The starting design was an 89-residue minibinder that laid its first helix across the strands and loops of a DUF5655 domain-containing protein from Methanomassiliicoccales. None of these binders was made or assayed: every structure and every effect on binding is a prediction.

Target sequence: MITAKDLFAGDELAGRTFRALMDKVRSIYPDTDFEVVRELVVFSTIDRPFLWVWAPARGNTTYGDCPLVISFGLCYKVPPCRYTRIVQSSDDRWIYHIGIPGPDGICDTLLTMISKAYEDKSEDCD

Starting design: QEERLSSEERLREKKERVKQRLRKIFIKRAFSLKIEFEAFVSRRTSGGGRIEFTASELADFFRDVASAFGVEDDEEYNRFFREEIEKLQ

Computed backbone of the complex, before any changes:
């Protein structure tokens, strides 16, 4: 089993950013657990995944030099912000990918999007 | 009208209905697959859009995912997988 520390080994900024993200998410949603799935960290509540975290290559056209990206689903579309890619996954569901520029990039706007993902009920837009 | 369909055509129509149902189920579970694919590509695509992975690495990724979802023998998944590899060639 690969830990999140192992997944981000050799990338100190990604590790610090992940620690900050995890601390915030677990502070707000204390029953949240996470596990590494292949190349991602997946956050779940009551065995329902709601947040996917991964590291892009630096200099990415979409995410710039962000050390991490969060991904999640919503049943509705919201206006994009910086470092955002939105992909329609089905008729009534959208996938959001949002780059986090560093530990200080975990701002209220980002936390609001995470809360929307948490409330979205990923079994969901049936 | 249905009585004019051959046995092969009736089997084909039944297979299409099962396939569409399986596709709906797969799409629901493949939500995470689309995220994992974005991550796989984005970790291996540097500035300027240069791809830093081979067709073999992509094939290994799809094989690992197929095992995780239990669809190793699914023809629809295997076709999708072959099509994605062909895009690299």
């Amino acid at each position: 089993m690969i830990t999140a520390k192992d997944l981000f080994a050799g990338d100190e900024l990604a590790g610090r950013t992940f620690r900050a993200l995890m601390d915030k998410v677990r502070s707000i949603y204390p029953d949240t657990d996470f596990e590494v799935v292949r190349e991602l960290v997946v956050f779940s509540t009551i065995d329902r995944p709601f947040l996917w975290v991964w590291a892009p290559a630096r200099g990415n056209t979409t995410y710039g030099d962000c050390p991490l990206v969060i991904s999640f689903g919503l049943c509705y579309k919201v206006p994009p912000c910086r470092y955002t890619r939105i992909v329609q996954s089905s008729d009534d569901r959208w996938i959001y990918h949002i780059g986090i520029p560093g530990p200080d990039g975990i701002c209220d706007t980002l936390l609001t999007m995470i809360s929307k993902a948490y409330e979205d009920k990923s079994e969901d837009c049936d | 009208q249905e009585e004019r369909l051959s046995s092969e055509e009736r089997l084909r129509e039944k297979k299409e209905r099962v396939k569409q149902r399986l596709r709906k189920i797969f799409i629901k579970r493949a939500f995470s697959l689309k995220i994992e694919f974005e991550a796989f590509v984005s970790r291996r695509t540097s500035g300027g859009g240069r791809i830093e992975f081979t067709a073999s690495e992509l094939a290994d990724f799809f094989r690992d995912v197929a095992s995780a979802f239990g669809v190793e023998d699914d023809e629809e998944y295997n076709r999708f997988f072959r099509e994605e590899i062909e895009k690299l060639q």

The binder's F31, S32, K34, I35 and A39 covered a largely hydrophobic patch that included the target's L40, W52, W54 and I95. Beside it, binder E38 lay against the target's W54 and H97, hydrogen bonded to its Y63 and formed a salt bridge with its R85. Binder E36 paired with target R38, and binder R43 and R44 with target E39, while the backbone of binder S42 bonded to that of target A57. Each mutant was made from, and compared with, the best design so far, called the parent. Replacements always refer to the binder.

K34S+R43Y was predicted to impair binding. The mutant had no reliable pose, so its contacts could not be read. Serine probably offered too little chain to cover target I95, and tyrosine could not reproduce the arginine's salt bridge with target E39, but either change could have been responsible.

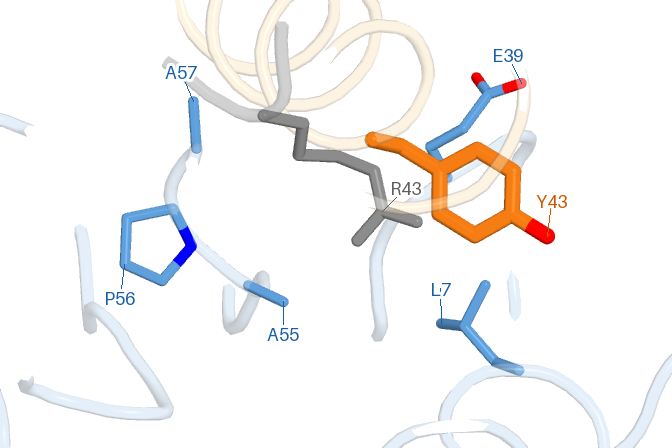
R43Y beside target E39, A55, P56 and A57, with the old side chain in gray, the new one in orange and the target's residues in blue. Each close-up shows one of several predicted models, with close polar atoms joined by dashes; a bond that most other predictions lack is treated as absent in the text.

With E36N+E38Q+A39V+S42A, the modelled interaction got weaker, and the binder's placement was uncertain. The amides removed the charges that had paired with target R38 and R85, while valine added a branch next to target L40 and W54. Losing the salt bridges was a plausible cause, though four simultaneous changes left the question open.

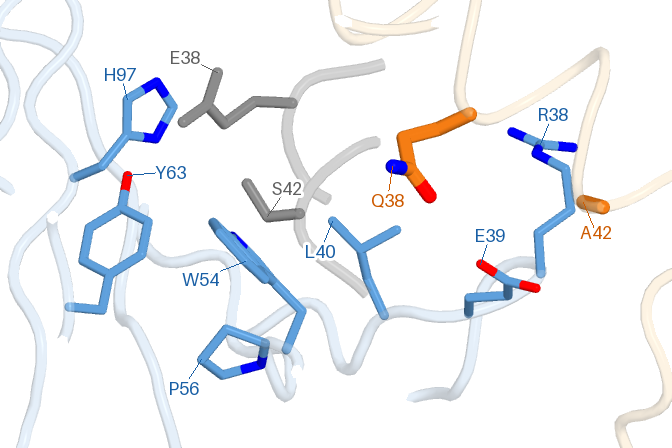
E38Q and S42A near target R38, L40, W54, Y63 and H97, with the mutant laid onto the parent's pose.

E38Y+R44K was predicted to be strongly deleterious. No trustworthy pose emerged. Lysine kept the charge that had faced target E39, whereas tyrosine put a large neutral ring where a carboxylate had met target Y63 and R85. That made position 38 the likelier source of the damage.

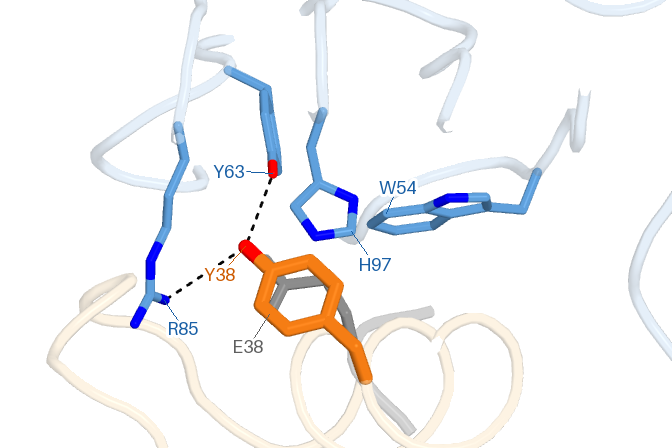
E38Y among target W54, Y63, R85 and H97.

E38R+F40W was predicted to destabilize the complex. Here too the binding geometry was unresolved. Arginine would have brought a positive charge up to target R85, presumably turning attraction into repulsion. Binder F40 had only grazed target E39, and the effect of enlarging it could not be separated.

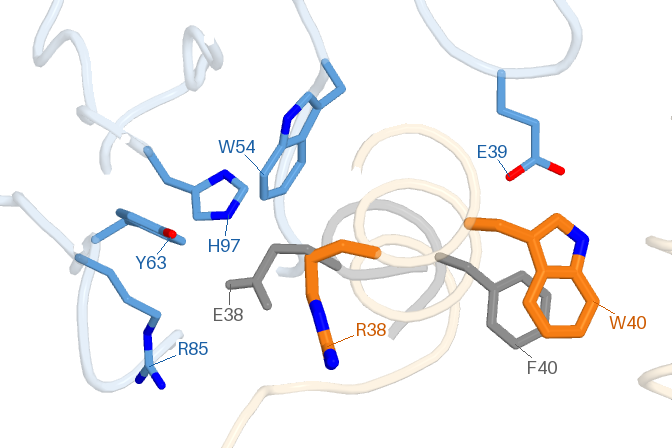
E38R and F40W with target E39, W54, Y63, R85 and H97.

I27D+A30L+A39K+G47A was predicted to boost binding greatly, and the mutant became the parent. Binder A39 had rested on target L40 and W54. The lysine kept the W54 contact and reached target E39, making a salt bridge and a hydrogen bond to its backbone. Lysine seems suited to such a spot, since its hydrocarbon stem can lie on a ring while its tip meets an acid. In the binder's loop, A47 gained a backbone hydrogen bond to target T61, while positions 27 and 30 made no lasting contact before or after.

The neighbours adjusted as well. Binder I35 traded target I95 for L40, binder F31 left target R93, and the backbone bond of binder S42 moved from target A57 to N60. Binder E36 came close to the like charge of target E39. The gain belonged to the four replacements as a set.

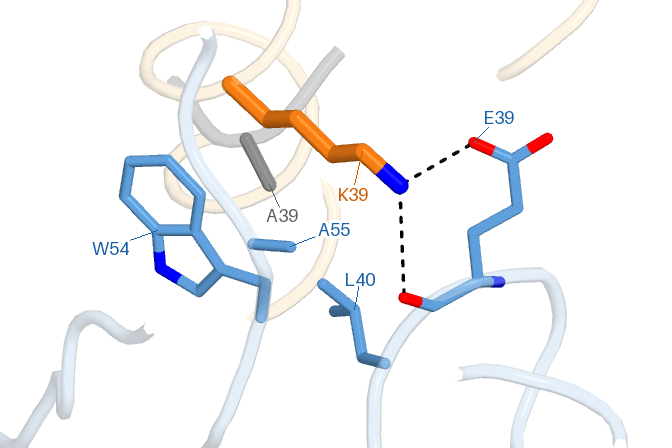
A39K next to target E39, L40, W54 and A55.

S32N+A68V was predicted to improve binding, and both replacements were carried forward. Asparagine preserved the hydrogen bond that the parent's serine made to target W52. On the second helix, valine packed against target R38, which alanine had scarcely reached. Binder E36 also settled against target E39, and binder R43 bonded to the backbone of target P56. Closer packing along this edge may have helped, although neither replacement was tried alone.

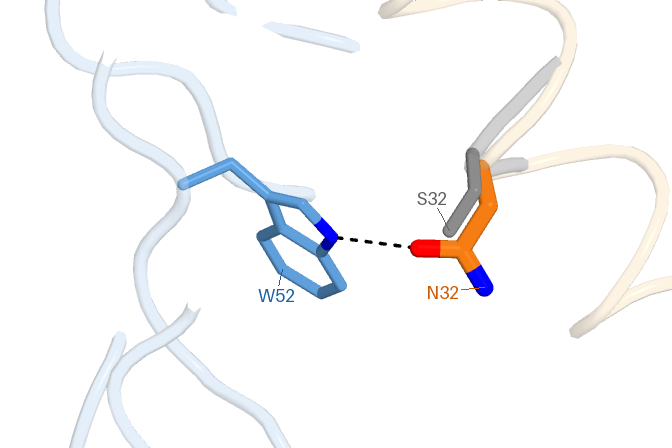
S32N beside target W52.

R21N+E38D was predicted to diminish binding. Position 21 stayed clear of the target. Aspartate kept the negative charge at position 38, but its contacts were confined to target H97, and those with W54, Y63 and R85 were gone. Binder S42 also left target W54, and new polar contacts from binder K28 and R43 evidently did not compensate. Charge alone therefore seemed insufficient: the site appeared to need the extra methylene of glutamate.

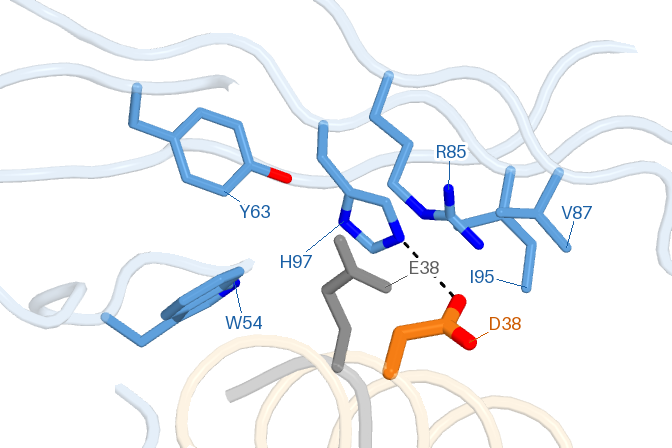
E38D among target W54, Y63, R85 and H97.

For I35V+R43H the modelled interaction got stronger, making this mutant the next parent. Valine retained the isoleucine's contacts with target L40, W52 and S71 and added W54, perhaps because the smaller side chain seated more snugly. In the parent, binder R43 had been working against the target's loop, with no salt bridge to target E39. Histidine likewise packed on target P56 and A57, and its backbone partners were A55 and A57 where the arginine's had been A55 and P56. Binder K39 gave up its hydrogen bond to the backbone of target E39.

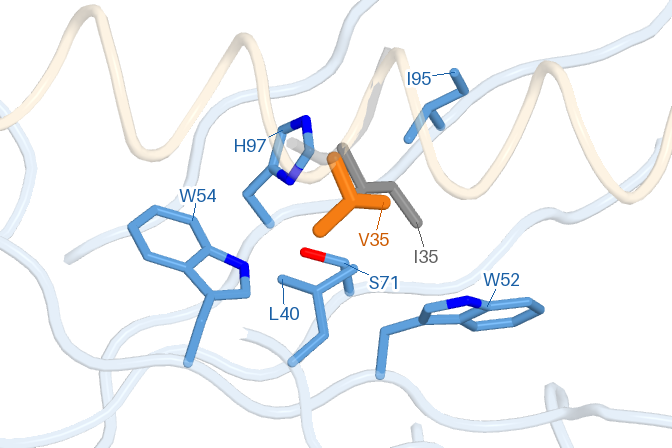
I35V with target L40, W52, W54 and S71.

K24R+K34V was predicted to impair binding severely. Binder K24 had lain against target E123, which the arginine only brushed. Valine still touched target I95, as K34 had, and binder E36 lost its packing on target E39. These small shifts did not explain so large a decline.

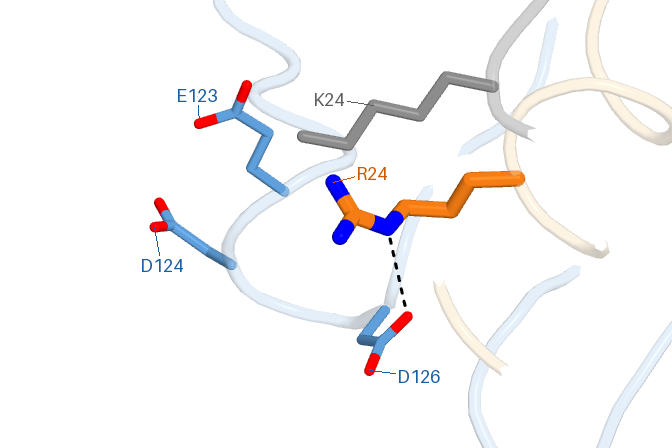
K24R near target E123, D124 and D126.

A large destabilization of the complex was predicted for N32I+G48Q. Isoleucine packed on target L40 and W52 but could not make the asparagine's hydrogen bond to W52, and binder V35 lost touch with that ring. In the loop, Q48 made no steady contact, and binder A47 lost its bond to target T61. The branched side chain may have displaced its neighbour, or the loop may have needed the backbone freedom of glycine.

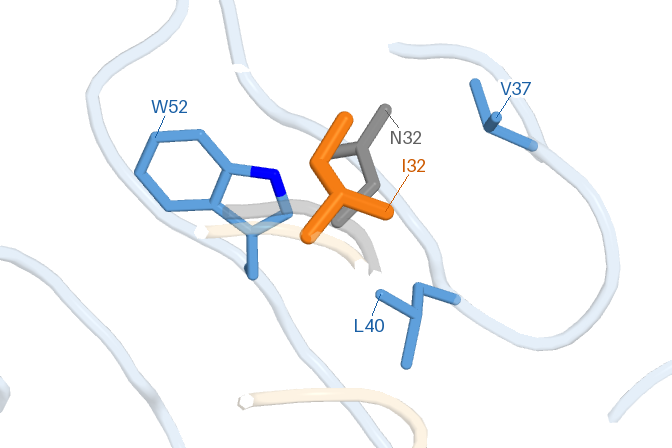
N32I beside target V37, L40 and W52.

K34V+G48D was predicted to diminish binding sharply. Valine again maintained contact with target I95, but binder E36 came away from target E39 and binder F69 from target R38. As with the earlier replacement of G48, the bond from binder A47 to target T61 disappeared, which suggested that glycine supported the loop's shape. K34V had now featured in two large losses, possibly because valine is short and favors helices less than lysine does.

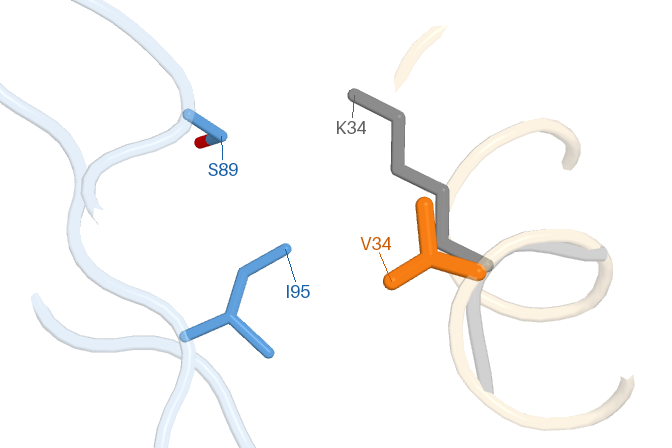
K34V with target S89 and I95.

K24R+L33V was predicted to be neutral, so the parent was retained. This time the arginine both packed on target E123 and formed a salt bridge with it, while position 33 remained out of contact. The added ion pair brought no evident benefit, as is common at an exposed rim. This tolerance of K24R also pointed to K34V as the more likely liability in their earlier pairing.

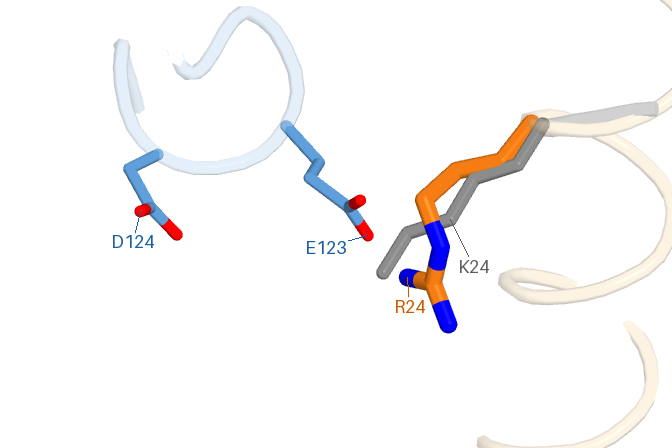
K24R next to target E123 and D124.

E38K+V68S was predicted to be highly deleterious. The mutant could not be placed with confidence. Lysine reversed the charge facing target R85 and could not accept a hydrogen bond from target Y63. Binder V68 had only marginal contact with target R38 in this parent, so the loss of glutamate was the more persuasive explanation.

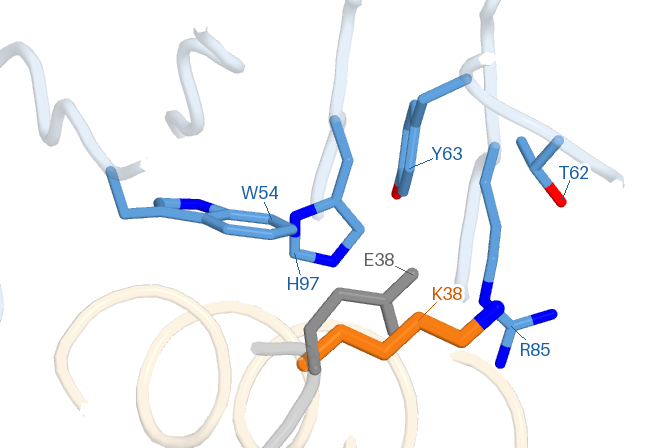
E38K among target W54, T62, Y63, R85 and H97, with the mutant laid onto the parent's pose.

E2D+K24R left predicted binding essentially unchanged and was not adopted. Position 2 had no steady contact with the target, R24 only skimmed target E123, and binder F69 slipped off target R38. The arginine's salt bridge thus looked both inconstant and dispensable.

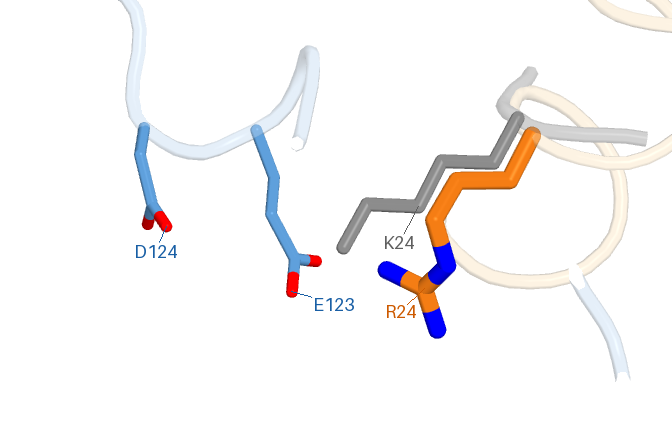
K24R alongside target E123 and D124.

With K24E+D64N, the modelled interaction was about as strong as before, and the parent stayed. Glutamate abandoned the contact with target E123, and N64 came just within reach of target R38. Since even a charge reversal was tolerated, position 24 probably contributed little.

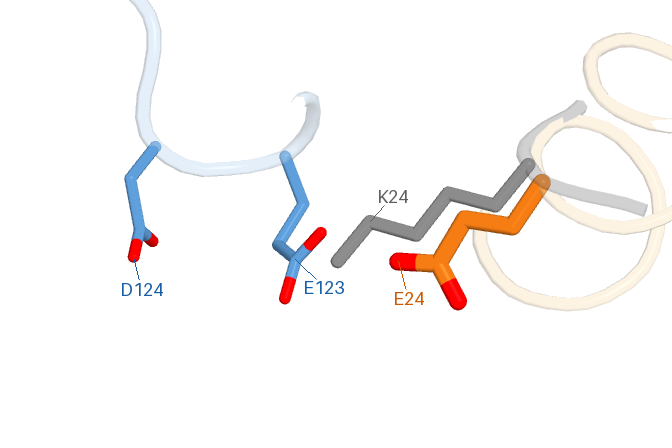
K24E near target E123 and D124.

V35M+E36M+S42W+G49Q was predicted to destabilize the complex markedly. No dependable pose was found. Methionine lengthened a side chain already enclosed by target L40, W52, W54 and S71, and the second methionine removed the salt bridge with target R38. Tryptophan added great bulk where serine had fitted against target W54 and P56, and the loop lost a glycine near target T61. Crowding was a reasonable suspicion, but no one replacement could be blamed.

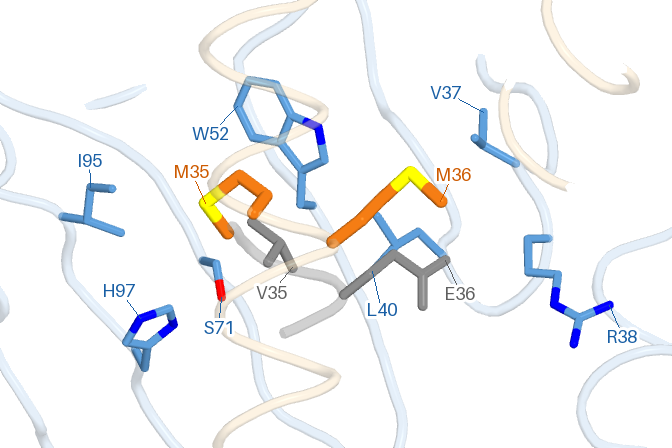
V35M and E36M with target R38, L40, W52, S71 and I95.

The best design overall was the parent reached with I35V+R43H, which carried I27D+A30L+S32N+I35V+A39K+R43H+G47A+A68V relative to the start. It was predicted to bind far better than the starting design, with a confidently modelled interface.

Best design: QEERLSSEERLREKKERVKQRLRKIFDKRLFNLKVEFEKFVSHRTSAGGRIEFTASELADFFRDVASVFGVEDDEEYNRFFREEIEKLQ

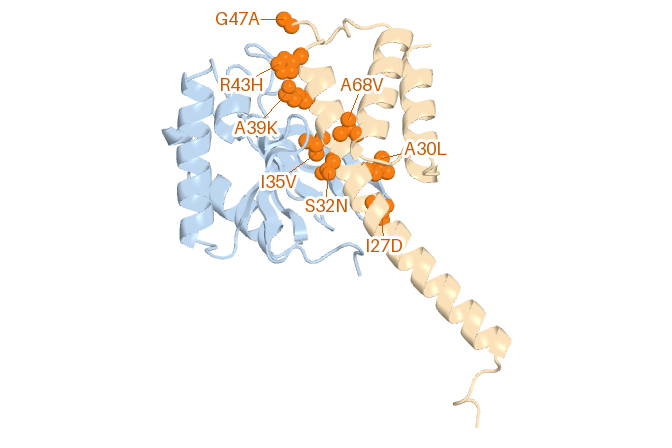
The whole final complex, with the target in pale blue, the binder in pale orange and the side chains that differ from the start as orange spheres.

For this target, the predictions favor a helix with a compact hydrophobic centre: an aromatic ring at binder position 31 over target W52, F72, G73 and I95, and a small branched side chain at 35 among target L40, W52, W54 and S71. The clearest preference is for glutamate at binder position 38, with the length and charge to reach target Y63 and R85. Every mutant that changed it fared worse.

Around that centre, they favor a small hydrogen-bonding residue at binder position 32 for target W52, lysine at 34 over target I95, an acid at 36 for target R38, and lysine at 39 spanning target W54 and E39. Binder S42, H43 and A47 engage the target's loop from A55 to T61, and binder V65 and F69 cover target R38, while position 24 tolerates either charge. The changes to avoid are a shortened, neutral or positive side chain at binder position 38, valine at 34, loss of glycine at 48 and, more tentatively, isoleucine at 32 or bulk at 42. Because replacements always came in groups, these preferences are firmest where several mutants agreed.